Engineer: The target is a HepT family RNase toxin from a Marinomonas type VII toxin-antitoxin system. Its site is mostly helical, mixing charged and hydrophobic side chains, and the design is an 86-residue minibinder.

Target sequence: MNDIIDHKIAIIHHSLARIREVYHLAKDRLDTDLTSQDSIIFNLQRACQASVDIANHFNKTLYSKCSKDCRDSYEALHTSGLISTQLALSLQELIDFRSPAIRNEQTLNFEDVKRLVENRLSDFEDFINSIKVLEV

Starting binder: NELEDFLDAFREGDHSRLFALEFFFDMREYLSENEDEEIDEILDNAEDALEGIYQYYFRKNREPTYEEIKDILVDAFEEVIENLER

Predicted structure:
């Protein structure tokens, strides 16, 4: 069992659980509750980073690939056959959202964040399932 | 040192609450090239502290101050700099 990968998986699971809890409990006040918004955004970023860390680990240890860009990390997993084209594109879109949401705080559309929470958290679960076949 | 320059600018700036998080994750991505388990642990601990802050204030129906967030991030990056200087 790889303790580093298990730790990163636990971070993803914890972050997703936190997002779901805040979204559920604060649903009626999310548009005005900045603490709830920041918690969701922070945990999305945390889950994204942990998934990139996992991707970089497998790319390096199994395929001798080094990537300096988060998007390249998912593409390398895809070209190595570990994740589908669709999952790689979905994760790349999530990574792209991470940066624009933070860099453009004053233009942040929290409705886009809500849609991510409602529709895209399973991408992280699909990612974890895809990489678990590699844990030996 | 690029990290020290970044940290100095971050300390002196009056930044939005989400802007600080952007700097943290951008810098974490930059630091991932070092492939250093101690740096990774330092940054994970900072993220745990941030999550604790958000959880505490969420349950109290209050907002954390920018300074509380900034202090956690500055302390983490200072510890990273010390690790790199060894």
């Amino acid at each position: 069992m790889n303790d580093i990968i298990d730790h990163k998986i636990a971070i993803i699971h914890h972050s997703l659980a936190r997002i779901r809890e805040v979204y559920h409990l604060a649903k009626d006040r999310l548009d005005t509750d900045l603490t709830s918004q920041d918690s969701i955004i922070f945990n999305l970023q945390r889950a994204c980073q942990a998934s990139v860390d996992i991707a970089n680990h497998f790319n390096k240890t199994l395929y001798s690939k080094c990537s300096k860009d988060c998007r390249d990390s998912y593409e390398a997993l895809h070209t190595s056959g570990l994740i589908s084209t669709q999952l790689a594109l979905s994760l790349q879109e999530l990574i792209d959202f991470r940066s624009p949401a933070i860099r453009n705080e004053q233009t942040l559309n929290f409705e886009d964040v809500k849609r991510l929470v409602e529709n895209r958290l399973s991408d992280f679960e699909d990612f974890i399932n895809s990489i678990k076949v590699l844990e030996v | 040192n690029e990290l020290e320059d970044f940290l100095d600018a971050f300390r002196e700036g009056d930044h939005s609450r989400l802007f600080a998080l952007e700097f943290f994750f951008d810098m974490r991505e930059y630091l991932s090239e070092n492939e250093d388990e101690e740096i990774d642990e330092i940054l994970d601990n900072a993220e745990d502290a941030l999550e604790g802050i958000y959880q505490y204030y969420f349950r109290k129906n209050r907002e954390p101050t920018y300074e509380e967030i900034k202090d956690i991030l500055v302390d983490a990056f200072e510890e990273v700099i010390e690790n790199l200087e060894r």

Analyst: Every structure and effect on binding here is a computational prediction, not a measurement. Each trial alters the binder and is compared with the incumbent, the best design so far.

Engineer: How does Phe25→Leu/Glu47→Ile/Glu63→Val affect recognition of the target?

Analyst: Predicted recognition suffers badly, and no reliable pose emerges. Originally, Phe25 in binder helix 2 lies against target Phe42, Gln45, Arg46 and Gln49, while Glu47 in helix 3 forms a salt bridge with that arginine. Shrinking the ring and removing the charge may undermine the same patch.

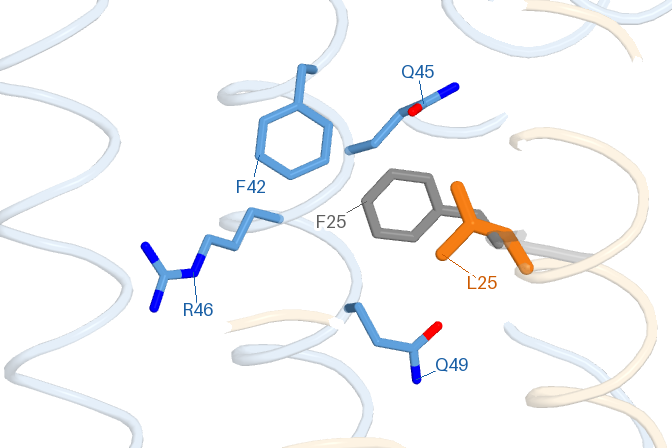
Phe25→Leu by target Phe42, Gln45, Arg46 and Gln49, with the old side chain gray, the new orange and target residues blue. Dashes in these pictures mark polar contacts in a single prediction; the description keeps to bonds found in a majority of the models.

Engineer: Is Glu33→Trp/Asp44→Leu/Glu47→Trp bad news for binding?

Analyst: Yes, predicted binding falls sharply, again without a dependable pose. In the incumbent, Asp44 hydrogen-bonds to target His7 and pairs with Lys8. Hydrophobic replacements can reproduce neither that nor Glu47's salt bridge.

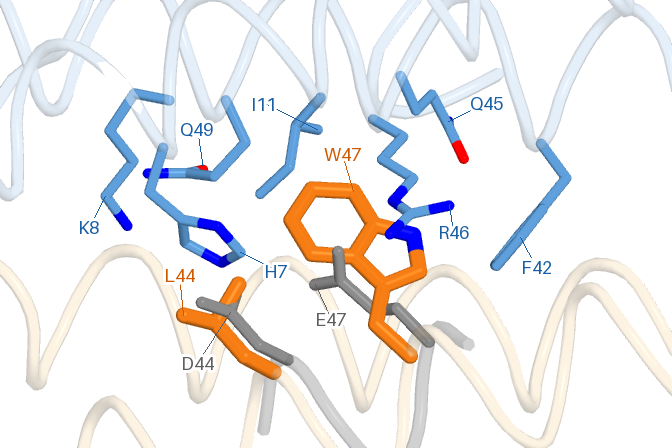
Glu47→Trp/Asp44→Leu near target His7, Lys8, Phe42 and Arg46.

Engineer: True or false: Leu18→Tyr/Phe19→Leu/Glu63→Lys would outperform the incumbent.

Analyst: False, it is predicted to underperform. Leu18 touches target Ile41, while Tyr18 also reaches Asp38, Ile102 and Leu108 and hydrogen-bonds to Gln37. However, binder positions 19 and 63 loosen and Phe25 loses target Gln49. Extra contacts at one position guarantee nothing.

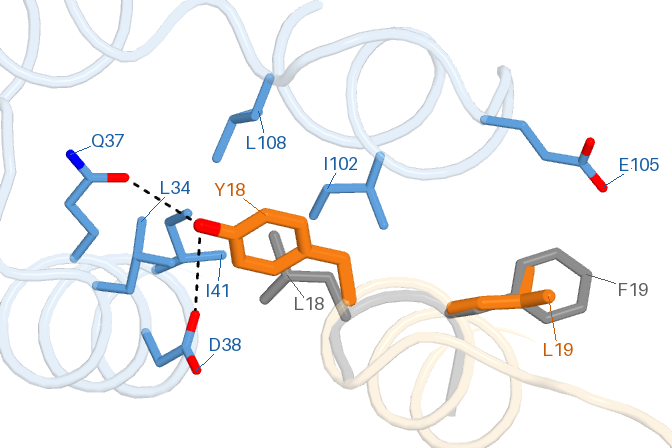
Leu18→Tyr/Phe19→Leu near target Gln37, Ile41, Ile102 and Glu105.

Engineer: Which way, if any, would Glu22→Asn/Glu47→Leu/Tyr54→Glu move binding?

Analyst: Steeply downward in the prediction, leaving the pose uncertain. The substitutions remove the acids paired with target Arg103 and Arg46. They also swap a ring covering target Asp38, Ser39 and Phe42 for a charge that Asp38 could repel.

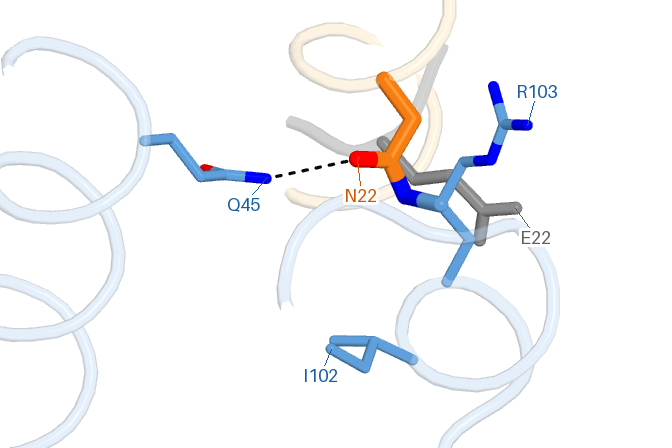
Glu22→Asn near target Gln45, Ile102 and Arg103.

Engineer: What's the verdict on Glu22→Leu/Glu33→Leu/Phe58→Ile?

Analyst: Favourable: predicted binding improves, and this becomes the incumbent. Leu22 trades the salt bridge with target Arg103 for packing against Arg98, Ile102 and Leu108, a plausible home for a nonpolar side chain. Binder position 58 keeps target Val22 but shifts from Leu25 and Ala26 to Thr35 and Ser36. Leu33 only grazes the target. The credit cannot be divided.

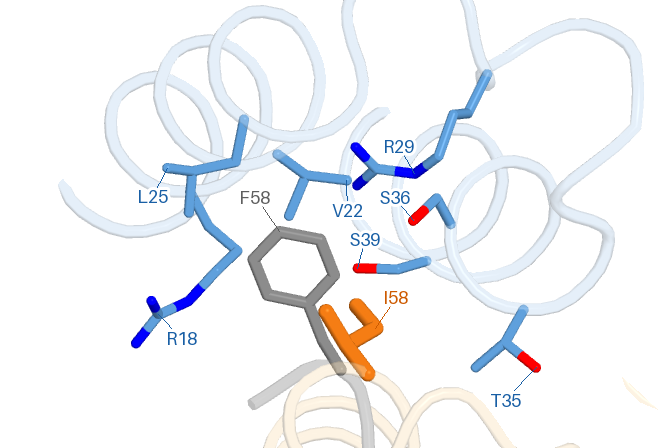
Phe58→Ile among target Val22, Leu25, Thr35 and Ser36.

Engineer: Does Leu33→Thr/Ile58→Tyr/Pro64→Thr make the association less stable?

Analyst: Yes, much less stable in the model. Thr33 meets target Lys68, and Thr64, like the proline, merely brushes Thr35. Tyr58 returns to target Leu25, abandoning Thr35 and Ser36. The ring may fit less well, and losing proline may loosen the binder's loop.

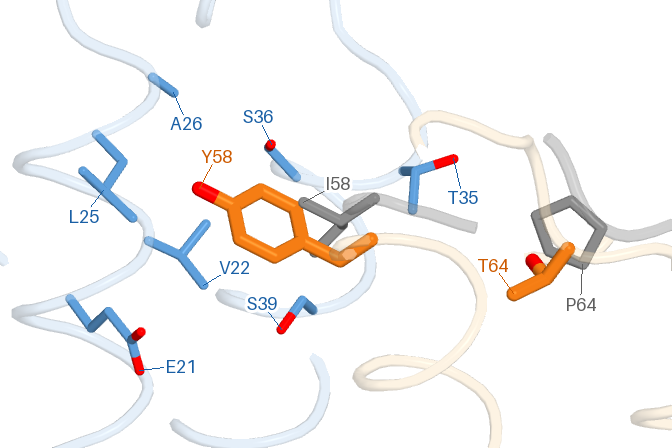
Ile58→Tyr/Pro64→Thr near target Val22, Leu25, Thr35 and Ser36.

Engineer: What does Ala9→Glu/Ser16→Thr/Tyr54→Phe do to recognition?

Analyst: Predicted recognition improves, so all three carry forward into the new incumbent. Thr16, in a binder loop, gains target Gln106, and Leu22 now reaches Phe97 and Arg103. Phe54 keeps the tyrosine's partners, target Asp38, Ser39 and Phe42, suggesting the hydroxyl is dispensable. Glu9 makes no lasting contact.

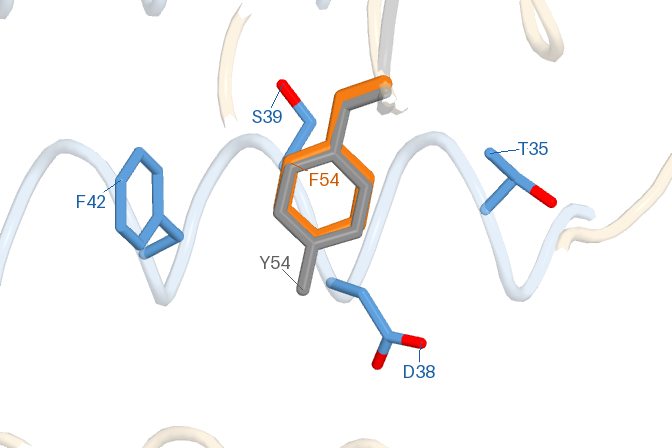
Tyr54→Phe beside target Asp38, Ser39 and Phe42.

Engineer: Does Phe19→Ala/Gln55→Asn/Tyr57→Phe hurt binding?

Analyst: No, predicted binding is about the same, and the incumbent stays. Ala19 still touches target Arg103, so the ring there seems optional. Asn55 hydrogen-bonds to target Arg18 where glutamine rested against it, and position 57 remains peripheral.

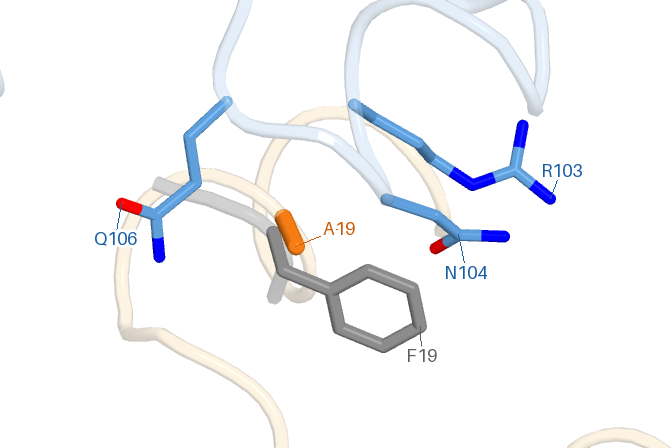
Phe19→Ala near target Arg103, Asn104 and Gln106.

Engineer: Would Glu9→Trp/Phe25→Met/Glu37→Asp beat the incumbent?

Analyst: No, it is predicted to fall far short. Phe25 spans target Phe42, Gln45, Arg46 and Arg98, whereas Met25 touches only Ile41 and Gln45. A flexible chain probably cannot replace that broad, flat face. Asp37 also draws back from target Ile4, and Trp9 finds no steady partner.

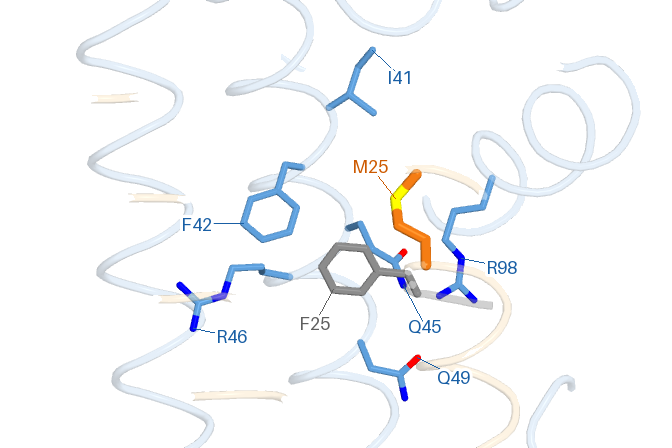
Phe25→Met among target Ile41, Phe42, Gln45, Arg46 and Arg98.

Engineer: In what direction would Phe23→Leu/Phe25→Ser/Glu35→Leu move binding?

Analyst: Downward, by the prediction. Leu23 retains target Arg103, but little Ser25 holds only Gln45, despite hydrogen-bonding to it. In the binder's loop, Leu35 forfeits the salt bridge to target Lys60 and the hydrogen bond to Asn56. Either loss could matter.

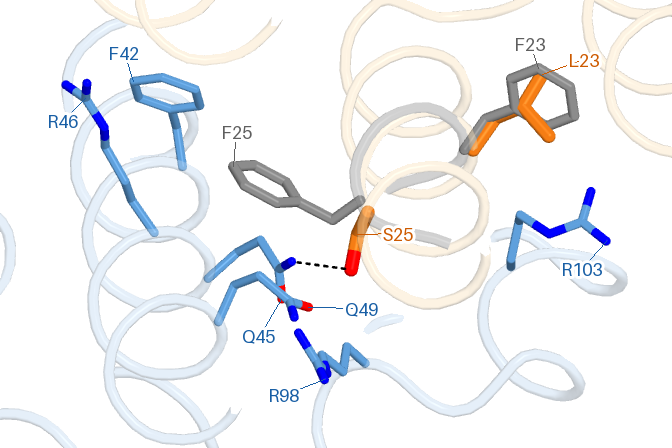
Phe25→Ser/Phe23→Leu near target Phe42, Gln45, Arg46 and Arg103.

Engineer: What's the call on Arg17→Asn/Phe23→Gln/Glu47→Trp?

Analyst: Unfavourable, with far weaker predicted binding. Trp47 spreads across target Phe42, Gln45, Arg46 and Gln49 but cannot balance the arginine's charge. Asn17 loses the salt bridge to target Asp38, and Gln23 leaves Arg103. Added bulk apparently fails to compensate.

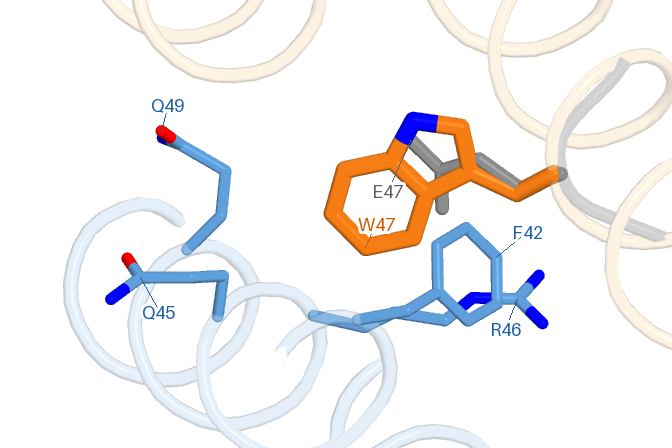
Glu47→Trp against target Phe42, Gln45, Arg46 and Gln49.

Engineer: Does Glu9→Asp/Leu22→Glu/Glu35→Met destabilise the complex?

Analyst: Yes, the modelled association is less stable. Glu22 exchanges target Gln45, Phe97 and Arg103 for Ile102 alone, without recovering its original salt bridge, which fits a preference for leucine here. Met35 stays against target Asn56 and Lys60 but loses its polar bonds to them.

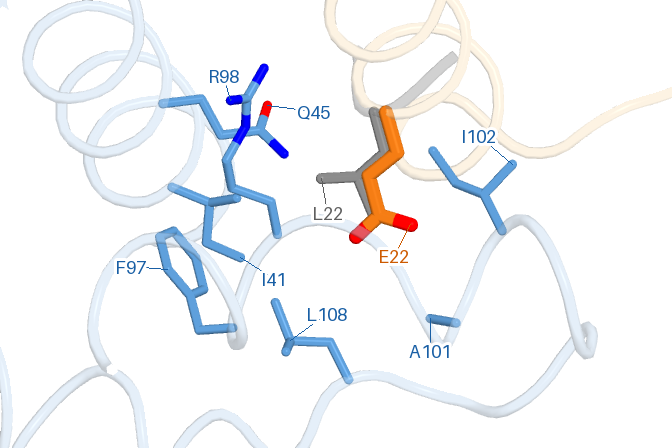
Leu22→Glu near target Gln45, Phe97 and Ile102.

Engineer: How is recognition with Glu35→Ala/Glu47→Gln/Glu51→Tyr?

Analyst: It is predicted to suffer greatly. Salt bridges to target Lys60, Arg46 and Arg18 vanish together. Tyr51 hydrogen-bonds to target His14 and Asn43, but Gln47 hardly reaches its partners despite resembling glutamate in size, suggesting that charge matters.

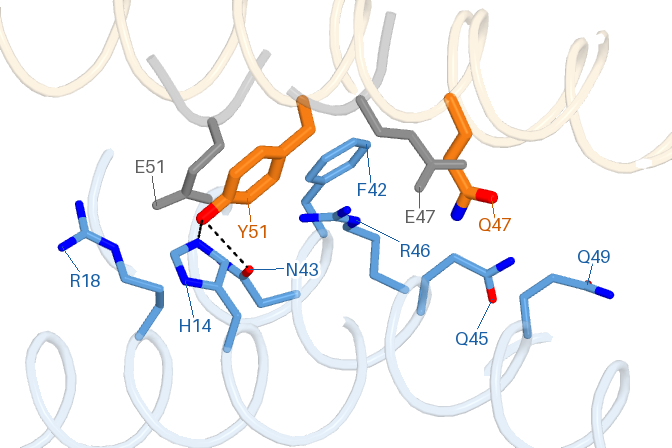
Glu51→Tyr/Glu47→Gln near target His14, Arg18, Asn43 and Arg46.

Engineer: Is Leu3→Ile/Leu21→Ile/Gln55→Asp bad news?

Analyst: No, it is neutral for predicted binding, so the incumbent remains. Ile3 sits away from the interface, and Ile21 keeps target Phe42 while adding Asp38. Asp55 forms a salt bridge with target Arg18 without evident benefit, perhaps because binder Glu51 already supplies one.

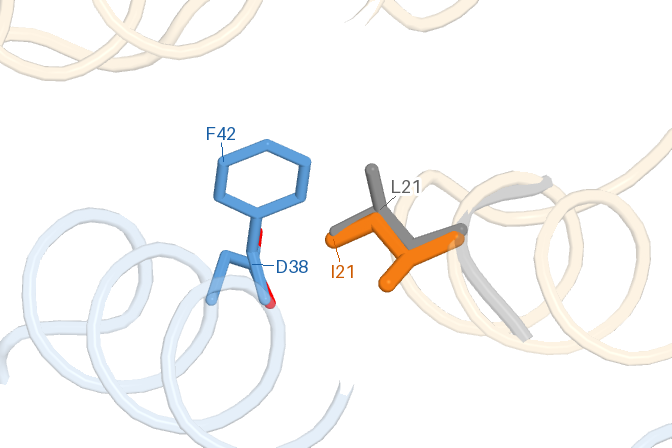
Leu21→Ile beside target Asp38 and Phe42.

Engineer: True or false: Thr16→Leu/Gln55→Glu/Ile58→Tyr would bind better than the incumbent.

Analyst: False, it is expected to bind less well. Glu55 pairs with target Arg18, but Leu16 lets go of Gln106. Tyr58 hydrogen-bonds to target Ser36 while losing Thr35, as does the backbone of binder Arg62. Again, the ring may disturb this edge.

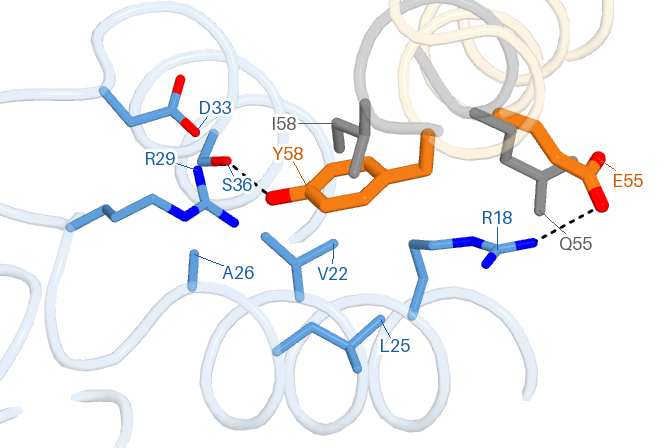
Ile58→Tyr/Gln55→Glu near target Arg18, Val22 and Ser36.

Engineer: Where would Phe25→His/Leu50→Met/Glu51→Gln take binding?

Analyst: Downward, as modelled. His25 hydrogen-bonds to target Arg98 but leaves Phe42 and Arg46, so a smaller polar ring seems a poor substitute. Met50 keeps target Phe42, while Gln51 retains the hydrogen bond to Asn43 and loses Arg18.

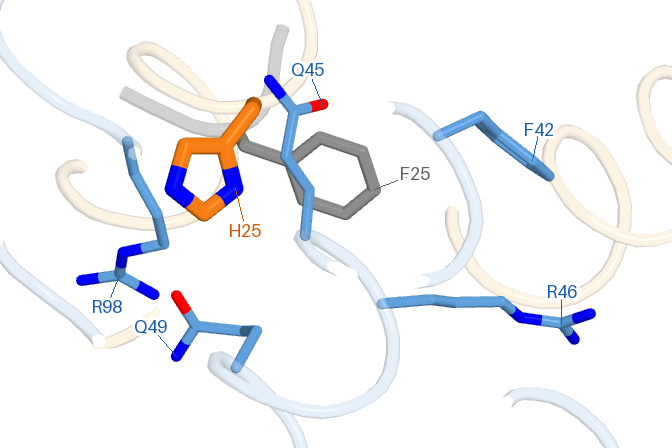
Phe25→His among target Phe42, Gln45, Arg46, Gln49 and Arg98.

Engineer: What's the verdict on Glu47→Ser/Glu51→Asp/Phe54→Tyr?

Analyst: Unfavourable, with weaker predicted binding. Asp51 preserves the bonds to target Arg18 and Asn43, and Tyr54 keeps the same neighbours. Ser47 drops the salt bridge to target Arg46, a plausible cause, though not an isolated one.

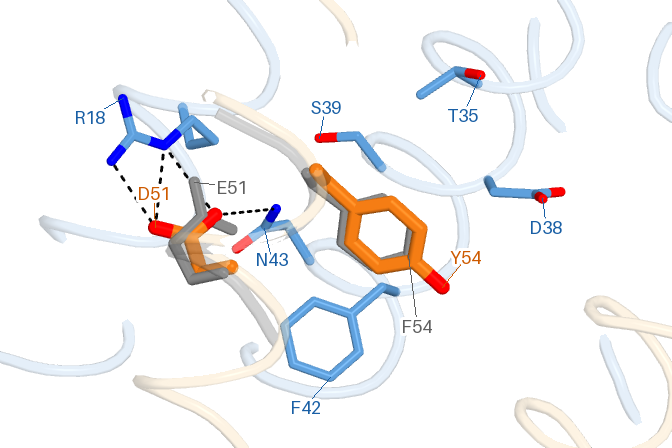
Phe54→Tyr/Glu51→Asp near target Arg18, Asp38, Phe42 and Asn43.

Engineer: Which design comes out best overall?

Analyst: The one carrying Ala9→Glu/Ser16→Thr/Glu22→Leu/Glu33→Leu/Tyr54→Phe/Phe58→Ile. It is predicted to bind far better than the start, with a confidently modelled interface.

Final binder: NELEDFLDEFREGDHTRLFALLFFFDMREYLSLNEDEEIDEILDNAEDALEGIFQYYIRKNREPTYEEIKDILVDAFEEVIENLER

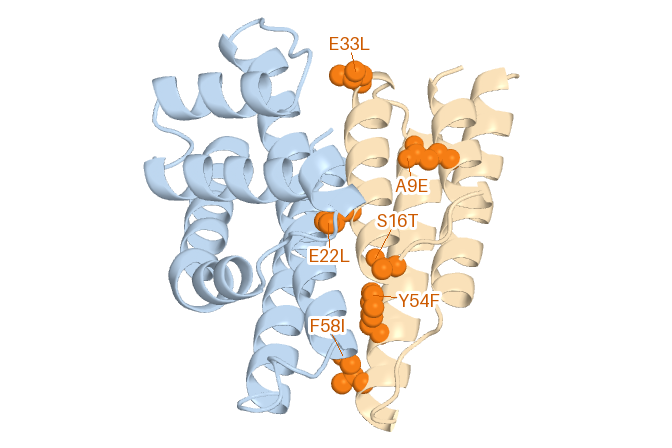
The final complex, with the target pale blue, the binder pale orange and side chains that differ from the start as orange spheres.

Engineer: So what does this target want from a binder?

Analyst: The predictions favour a hydrophobic centre bordered by charge pairs. Binder Phe25, Leu21, Leu50 and Phe54 gather around target Phe42. Nonpolar Leu22 suits the patch at target Phe97, and compact Ile58 the edge at Val22 and Thr35, while Thr16 reaches Gln106. Binder Glu35, Glu47 and Glu51 answer target Lys60, Arg46 and Arg18, and binder Arg17 answers Asp38.

They disfavour replacing Phe25, removing those charges, or placing a polar residue at binder position 22 or tyrosine at 58. Binder positions 19 and 55 look more forgiving. Since substitutions always come in groups, each preference is an inference, best supported at positions 25 and 47, where every replacement tried accompanies weaker predicted binding.